Scientist: The target is a heavy metal-responsive transcriptional regulator from the Terrabacteria group: MRIGELAAQTGVSPKTIRYYEDIGLLPAPPRTPSGYREYGGDAPARLGFVRTAQAVGLTLGEIREVLAFRDCGEAPCPHVRQLIEQHAAELTERIAALTAVRAELELLAQRARTTSATAATNAVFCHIIEG

The starting minibinder is: NKLVRDLIEAGRYFVLFVRYQDDDDEDDRRLARIVERIIRRLSRPGISDREAARLARRALRLVREHLRDDDLEEDLRPALRDIEYTARRVIRAQ

Computed backbone of the complex, before any changes:
Amino acid sequence: MRIGELAAQTGVSPKTIRYYEDIGLLPAPPRTPSGYREYGGDAPARLGFVRTAQAVGLTLGEIREVLAFRDCGEAPCPHVRQLIEQHAAELTERIAALTAVRAELELLAQRARTTSATAATNAVFCHIIEG
Amino acid sequence: NKLVRDLIEAGRYFVLFVRYQDDDDEDDRRLARIVERIIRRLSRPGISDREAARLARRALRLVREHLRDDDLEEDLRPALRDIEYTARRVIRAQ
Repeated sequence: MRIGELAAQTGVSPKTIRYYEDIGLLPAPPRTPSGYREYGGDAPARLGFVRTAQAVGLTLGEIREVLAFRDCGEAPCPHVRQLIEQHAAELTERIAALTAVRAELELLAQRARTTSATAATNAVFCHIIEG
Repeated sequence: NKLVRDLIEAGRYFVLFVRYQDDDDEDDRRLARIVERIIRRLSRPGISDREAARLARRALRLVREHLRDDDLEEDLRPALRDIEYTARRVIRAQ
């Protein structure tokens, strides 16, 4: 199929399809005698996989690695599981960091409720932040 | 090291994607030039872990600020989030 047909089937712009080809997510397609790109029947499924994997948070480099396993005849699912676990671990770390910030804000809010305007402070701007 | 290579790769993908945009946004081009300089420095042989982390923190700050733009081209967001993710991993390896 031509690039326009592939774009219509997948919802991926022709510009993005050429970009994916340039970075190795799509193999370079054979050309017609007239020089037009001729994508094989598996190209829509491959693009669908790329977009789905992006949506769940895999990087383009990680997606290229997964596709390389498949292209070499190896099962990609163990590698995909490992990547998902790495991303989940990163999210766990972000949640912990955000939880710590929220706890600090809750402490400051409690300070604001219990601190009178007459409390002794050396604050230059705001005693709730400066303590 | 693989974490630094992943950040370099994410940066190269973003820089290249900006070239594929139909609507040239000056802010996108400016960020792409800065990211390109960052990944060149990250690519120097023998870069220290400390310098790599410093560059990753700079990339992270810039990308996070750029991601706040509500008018950002939707296909650009994943490229920036890839930089964010890979930069965080470089920083945490310290």

Colleague: Every structure and outcome here is a computed prediction, with no experiment to confirm it.

Scientist: The first trial is R88E. Binder Arg88, in helix 4, lies against target Glu90 and the like-charged Arg94. What does reversing its charge do?

Colleague: Predicted affinity decreases, and the variant cannot be placed reliably on the target. Glutamate may simply trade repulsion from target Arg94 for repulsion from Glu90. The starting design remains the incumbent, the best so far.

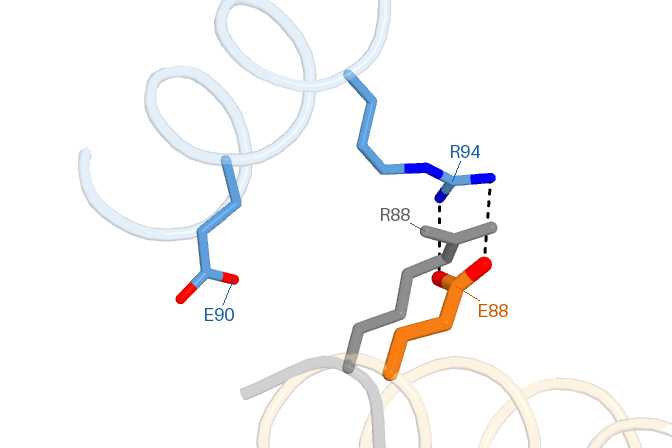
R88E beside target Glu90 and Arg94, with the old side chain gray, the new one orange and target residues blue. Only one of the repeated predictions is pictured each time, with dashes for its possible hydrogen bonds; the text counts only contacts that most of the models share.

Scientist: What about Y20F? Binder Tyr20, in helix 1, rests against target Arg18, Tyr19 and Asp22, and hydrogen-bonds to that aspartate.

Colleague: The variant is predicted to bind more weakly, so tyrosine stays. Phenylalanine keeps the same neighbours but loses the hydrogen bond, suggesting that the hydroxyl matters.

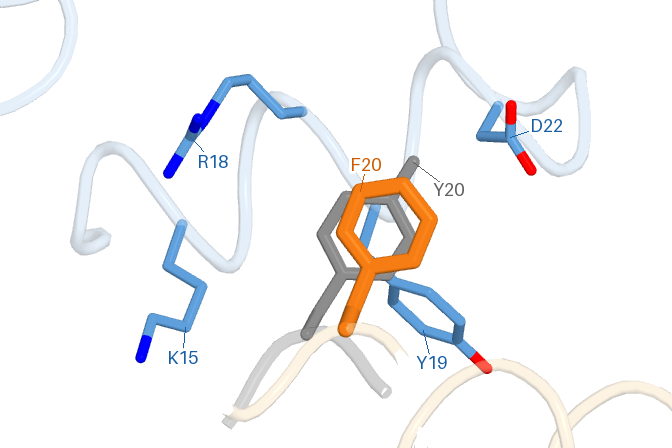
Y20F with target Lys15, Arg18, Tyr19 and Asp22.

Scientist: And Y13L? In helix 1, binder Tyr13 contacts target Ile23, Leu60 and Gly61, hydrogen-bonds to Arg64, and makes a backbone hydrogen bond to Tyr19.

Colleague: This is expected to be a stronger binder and becomes the incumbent. Leucine keeps only the backbone bond and the target Ile23 contact. Elsewhere, binder Phe17 and Gln21 reach target Thr16 and Lys15 respectively, while binder Asp75 loses its salt bridge to target Arg51. A smaller side chain may let the helix settle more comfortably.

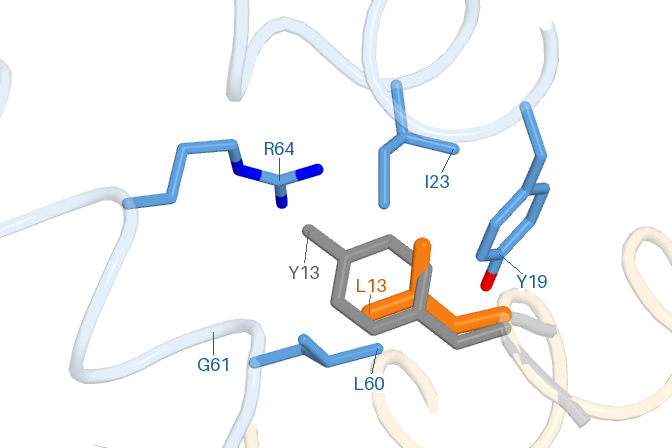
Y13L with target Tyr19, Ile23, Leu60, Gly61 and Arg64.

Scientist: Binder Pro78, in helix 4, now just grazes target Gln54. How does P78F fare?

Colleague: Predicted affinity increases, and the mutation joins Y13L. Phenylalanine packs against target Gln54, and binder Asp75 against target Thr16, although the recent gains at binder Phe17 and Gln21 disappear. The ring probably covers more surface, and removing proline may also steady the helix.

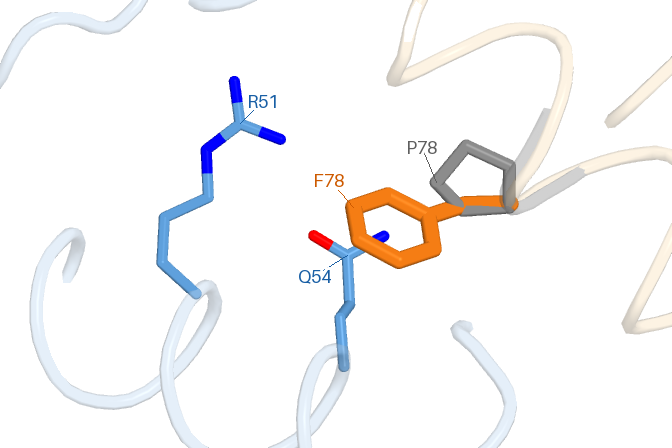
P78F with target Arg51 and Gln54.

Scientist: Y20R/F78N replaces both the binder tyrosine bonded to target Asp22 and the ring against target Gln54. What follows?

Colleague: The pair is predicted to bind far more weakly and is dropped. Arginine forms a salt bridge with target Asp22 but sits near the positive Arg18, while asparagine only brushes target Gln54. Repulsion and lost packing may both contribute, but this trial cannot separate them.

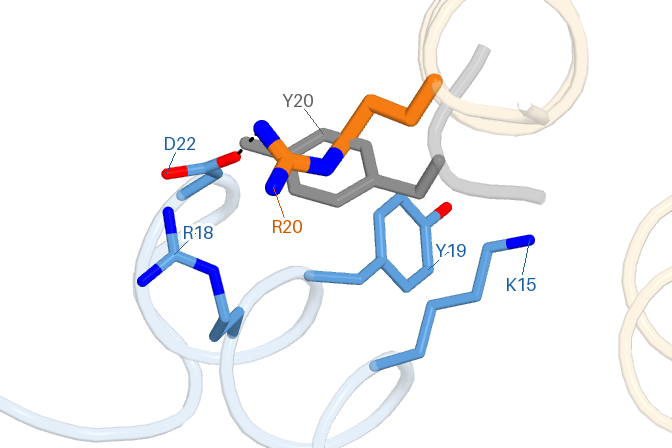
Y20R with target Lys15, Arg18, Tyr19 and Asp22.

Scientist: Binder Glu9, in helix 1, forms a salt bridge with target Arg64. What happens with E9Y?

Colleague: Predicted affinity decreases sharply, so glutamate stays. No trustworthy arrangement of the complex emerges, leaving tyrosine's contacts unknown. A neutral ring cannot reproduce the charge pairing, which may help position this helix.

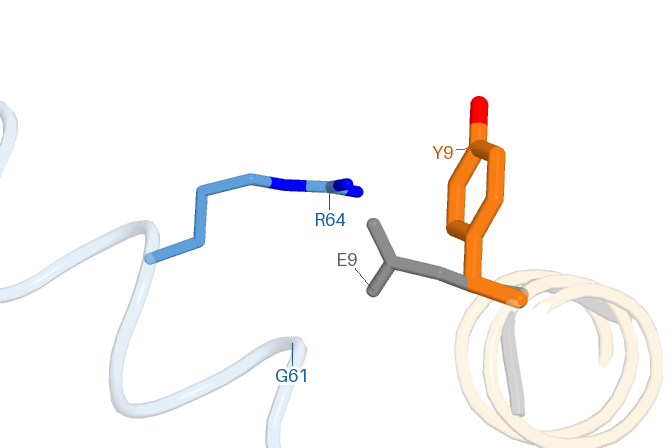
E9Y overlaid on the earlier design's pose, with target Gly61 and Arg64.

Scientist: How about V18L/A79L? Neither binder Val18 in helix 1 nor Ala79 in helix 4 touches the target consistently.

Colleague: The variant is predicted to bind more tightly, and both mutations enter the incumbent. Binder Leu18 still has no lasting contact, Leu79 skims target Tyr19 and Leu60, and binder Leu13 now reaches that same leucine. Better hydrophobic filling or a steadier fold could explain it, but neither mutation can be credited alone.

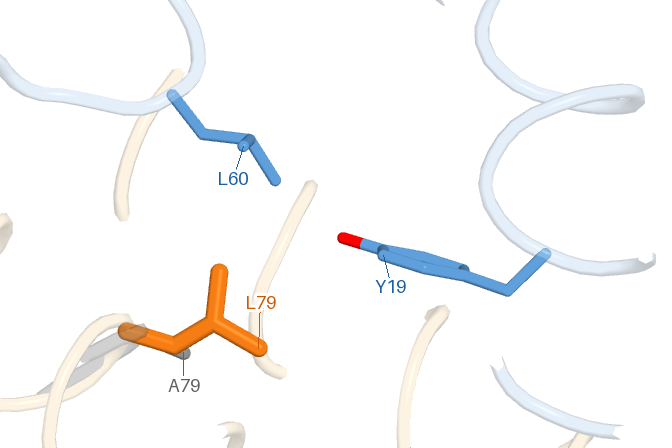
A79L with target Tyr19 and Leu60.

Scientist: In helix 4, binder Tyr85 lies against target Thr59, His87 and Glu90, while binder Arg89 hydrogen-bonds to target Gln86. What does Y85R/R89H give?

Colleague: It is expected to be a weaker binder, so the incumbent stands. The new arginine forms salt bridges with target Glu62 and Glu90, and histidine hydrogen-bonds to the latter. These links may not repay the lost aromatic packing, though either mutation could be responsible.

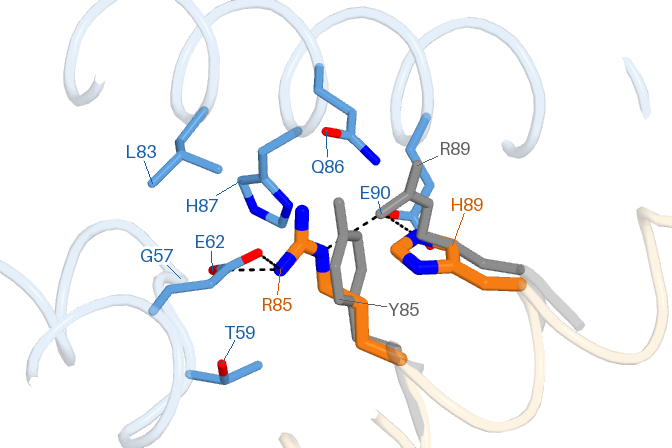
Y85R/R89H with target residues including Thr59, Glu62, Gln86, His87 and Glu90.

Scientist: In the incumbent, binder Asp75 in helix 4 touches and hydrogen-bonds to target Thr16, and again pairs with Arg51. What about D75E?

Colleague: Predicted affinity is about the same, and aspartate is retained. Glutamate keeps the salt bridge and the packing against target Thr16, but hydrogen-bonds to target Tyr20 and Gln54 instead. Binder Glu74 also pairs with target Arg51, and binder Leu79 settles against target Tyr19. Preserving the charge may matter more than adding contacts.

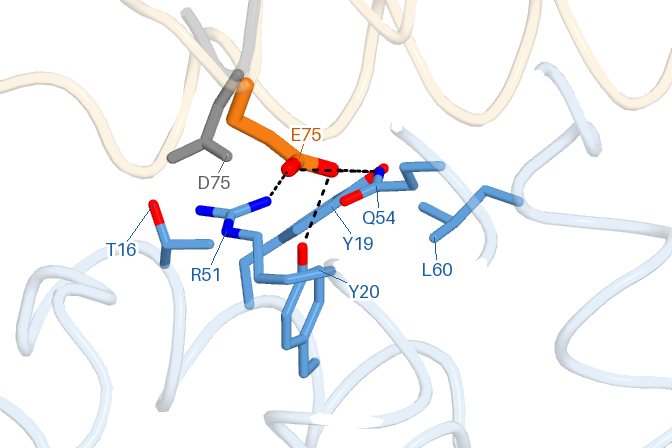
D75E with target residues including Thr16, Tyr20, Arg51 and Gln54.

Scientist: And D75R, replacing that same partner of target Thr16 and Arg51?

Colleague: That variant is predicted to bind much more weakly and is discarded. Its placement is uncertain, but a positive side chain near target Arg51 would plausibly turn attraction into repulsion.

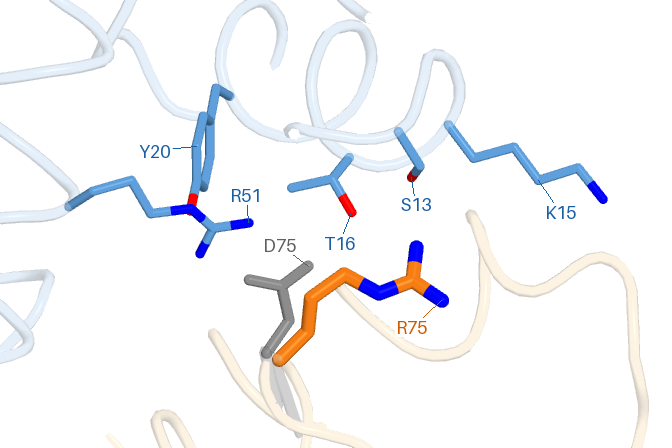
D75R overlaid on the earlier design's pose, with target residues including Lys15, Thr16 and Arg51.

Scientist: What if D75L puts a hydrophobic side chain where aspartate meets target Thr16 and Arg51?

Colleague: There is a large decrease in predicted affinity, so aspartate stays. Again the complex has no dependable geometry. Leucine's side chain offers neither a salt bridge nor a hydrogen bond, suggesting that avoiding positive charge is not enough here.

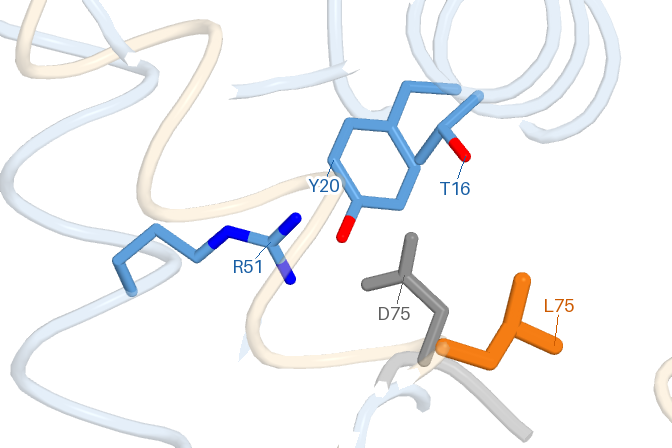
D75L overlaid on the earlier design's pose, with target Thr16, Tyr20 and Arg51.

Scientist: Next is Y20N/D82Y. Binder Tyr20 covers target Arg18, Tyr19 and Asp22. Binder Asp82, in helix 4, touches target Thr59 and hydrogen-bonds to the Leu60 backbone.

Colleague: This is expected to be a far weaker binder and is not kept. With no reliable docking, the new contacts are unknown. Asparagine may give up ring packing, and tyrosine may be too bulky for aspartate's backbone bond, but their effects cannot be disentangled.

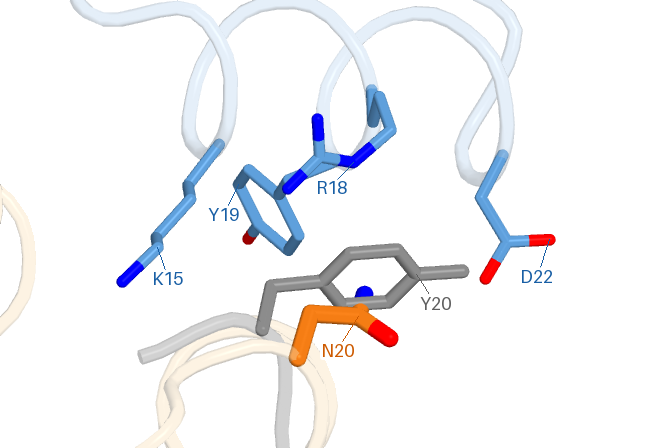
Y20N overlaid on the earlier design's pose, with target Lys15, Arg18, Tyr19 and Asp22.

Scientist: Binder Leu79 makes only glancing contact with target Tyr19 and Leu60. How does L79K do?

Colleague: Predicted affinity decreases, and leucine remains. Lysine lies against target Tyr19, and binder Glu74 gains a salt bridge to target Arg51. The cost of putting a charge among hydrophobic neighbours may outweigh those gains.

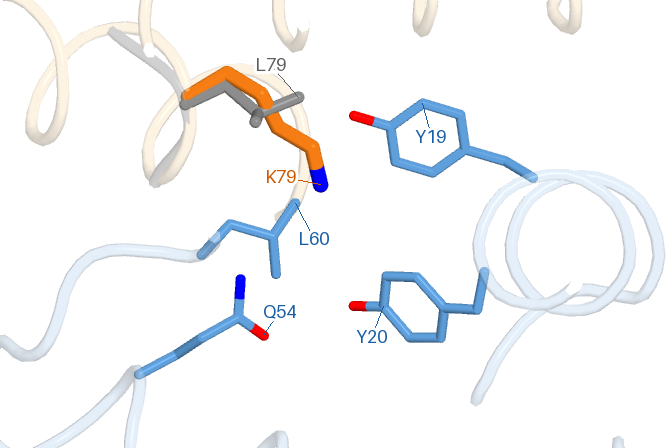
L79K with target Tyr19, Tyr20, Gln54 and Leu60.

Scientist: What about D75Y/R88E? Binder Asp75 engages target Thr16 and Arg51, while binder Arg88 now forms a salt bridge with target Glu90 and rests against Arg94.

Colleague: The combination is predicted to bind more weakly, leaving the incumbent in place. Tyrosine touches target Thr16 and hydrogen-bonds to target Tyr20 and Gln54, without the salt bridge. Binder Glu88 has no steady partner, while binder Tyr85 and Arg89 form new bonds to target Glu90. Lost charge pairing may be the cause, but R88E was already unfavorable alone, so tyrosine's share is unclear.

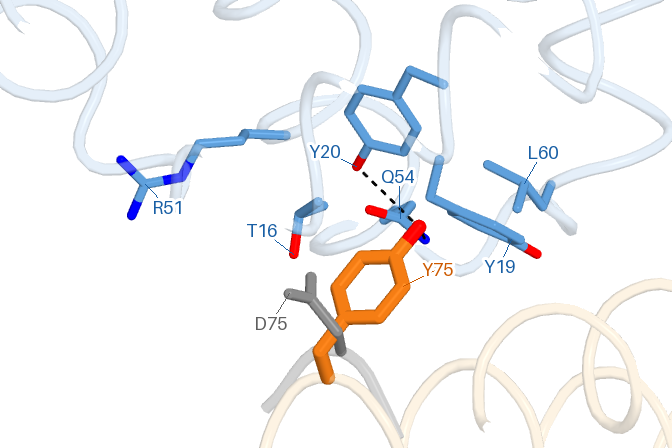
D75Y with target residues including Thr16, Tyr20, Arg51 and Gln54.

Scientist: The binder's own Arg64, in helix 3, sits near the like-charged target Arg94. What does R64N do?

Colleague: Predicted affinity is essentially unchanged, and the mutation is not adopted. Asparagine makes no persistent target contact, and binder Arg88 loses its salt bridge to target Glu90. That loss may offset any relief from repulsion.

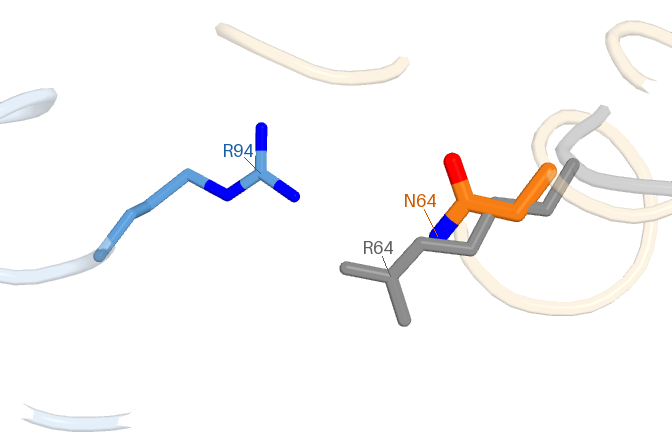
R64N with target Arg94.

Scientist: And R89S, where binder Arg89 hydrogen-bonds to target Gln86?

Colleague: It is predicted to bind about as tightly, so the incumbent holds. Serine has no stable target contact, and binder Leu13 loses touch with target Leu60. The arginine's hydrogen bond appears to contribute little.

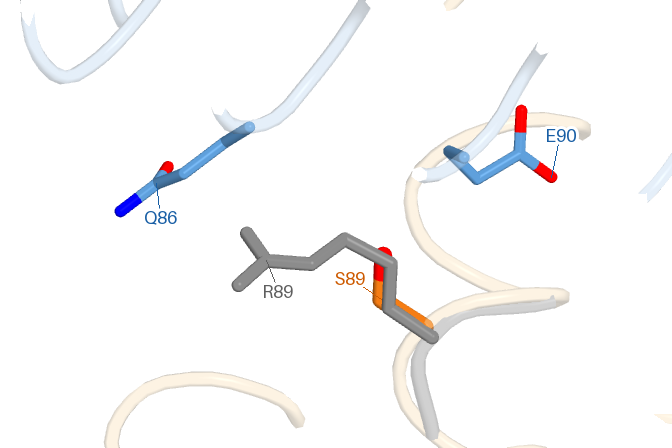
R89S with target Gln86 and Glu90.

Scientist: Which design is best overall?

Colleague: The one carrying Y13L/V18L/P78F/A79L, which has a confidently modelled interface and is expected to be a far stronger binder than the start: NKLVRDLIEAGRLFVLFLRYQDDDDEDDRRLARIVERIIRRLSRPGISDREAARLARRALRLVREHLRDDDLEEDLRFLLRDIEYTARRVIRAQ

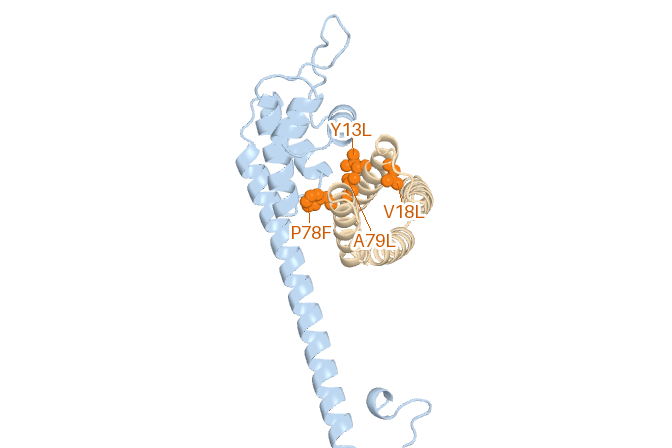
The whole final complex, with the target pale blue, the binder pale orange and the Y13L/V18L/P78F/A79L side chains as orange spheres.

Scientist: What does this target want from a binder?

Colleague: The predictions favor hydrophobic packing from helices 1 and 4, supported by well-placed polar groups. On helix 1, that means glutamate at binder position 9 for target Arg64, leucine at 13 for target Ile23 and Leu60, and tyrosine at 20 with its hydroxyl on target Asp22. Binder Leu16 and Phe17 cover target Tyr19 but are untested.

On helix 4, they favor an acidic residue at binder position 75 for target Arg51, phenylalanine at 78 against target Gln54 and Ala55, and leucine at 79, whose gain comes jointly with binder Leu18. Arginine is preferred to glutamate at 88. Binder Asp82 and Tyr85 look worth keeping, though the evidence comes from paired mutations, while binder positions 64 and 89 tolerate asparagine and serine respectively.

The predictions argue against removing the binder's acids at 9 and 75, dropping the hydroxyl at 20, or placing positive charge at 75 or 79. An added salt bridge does not by itself ensure higher predicted affinity.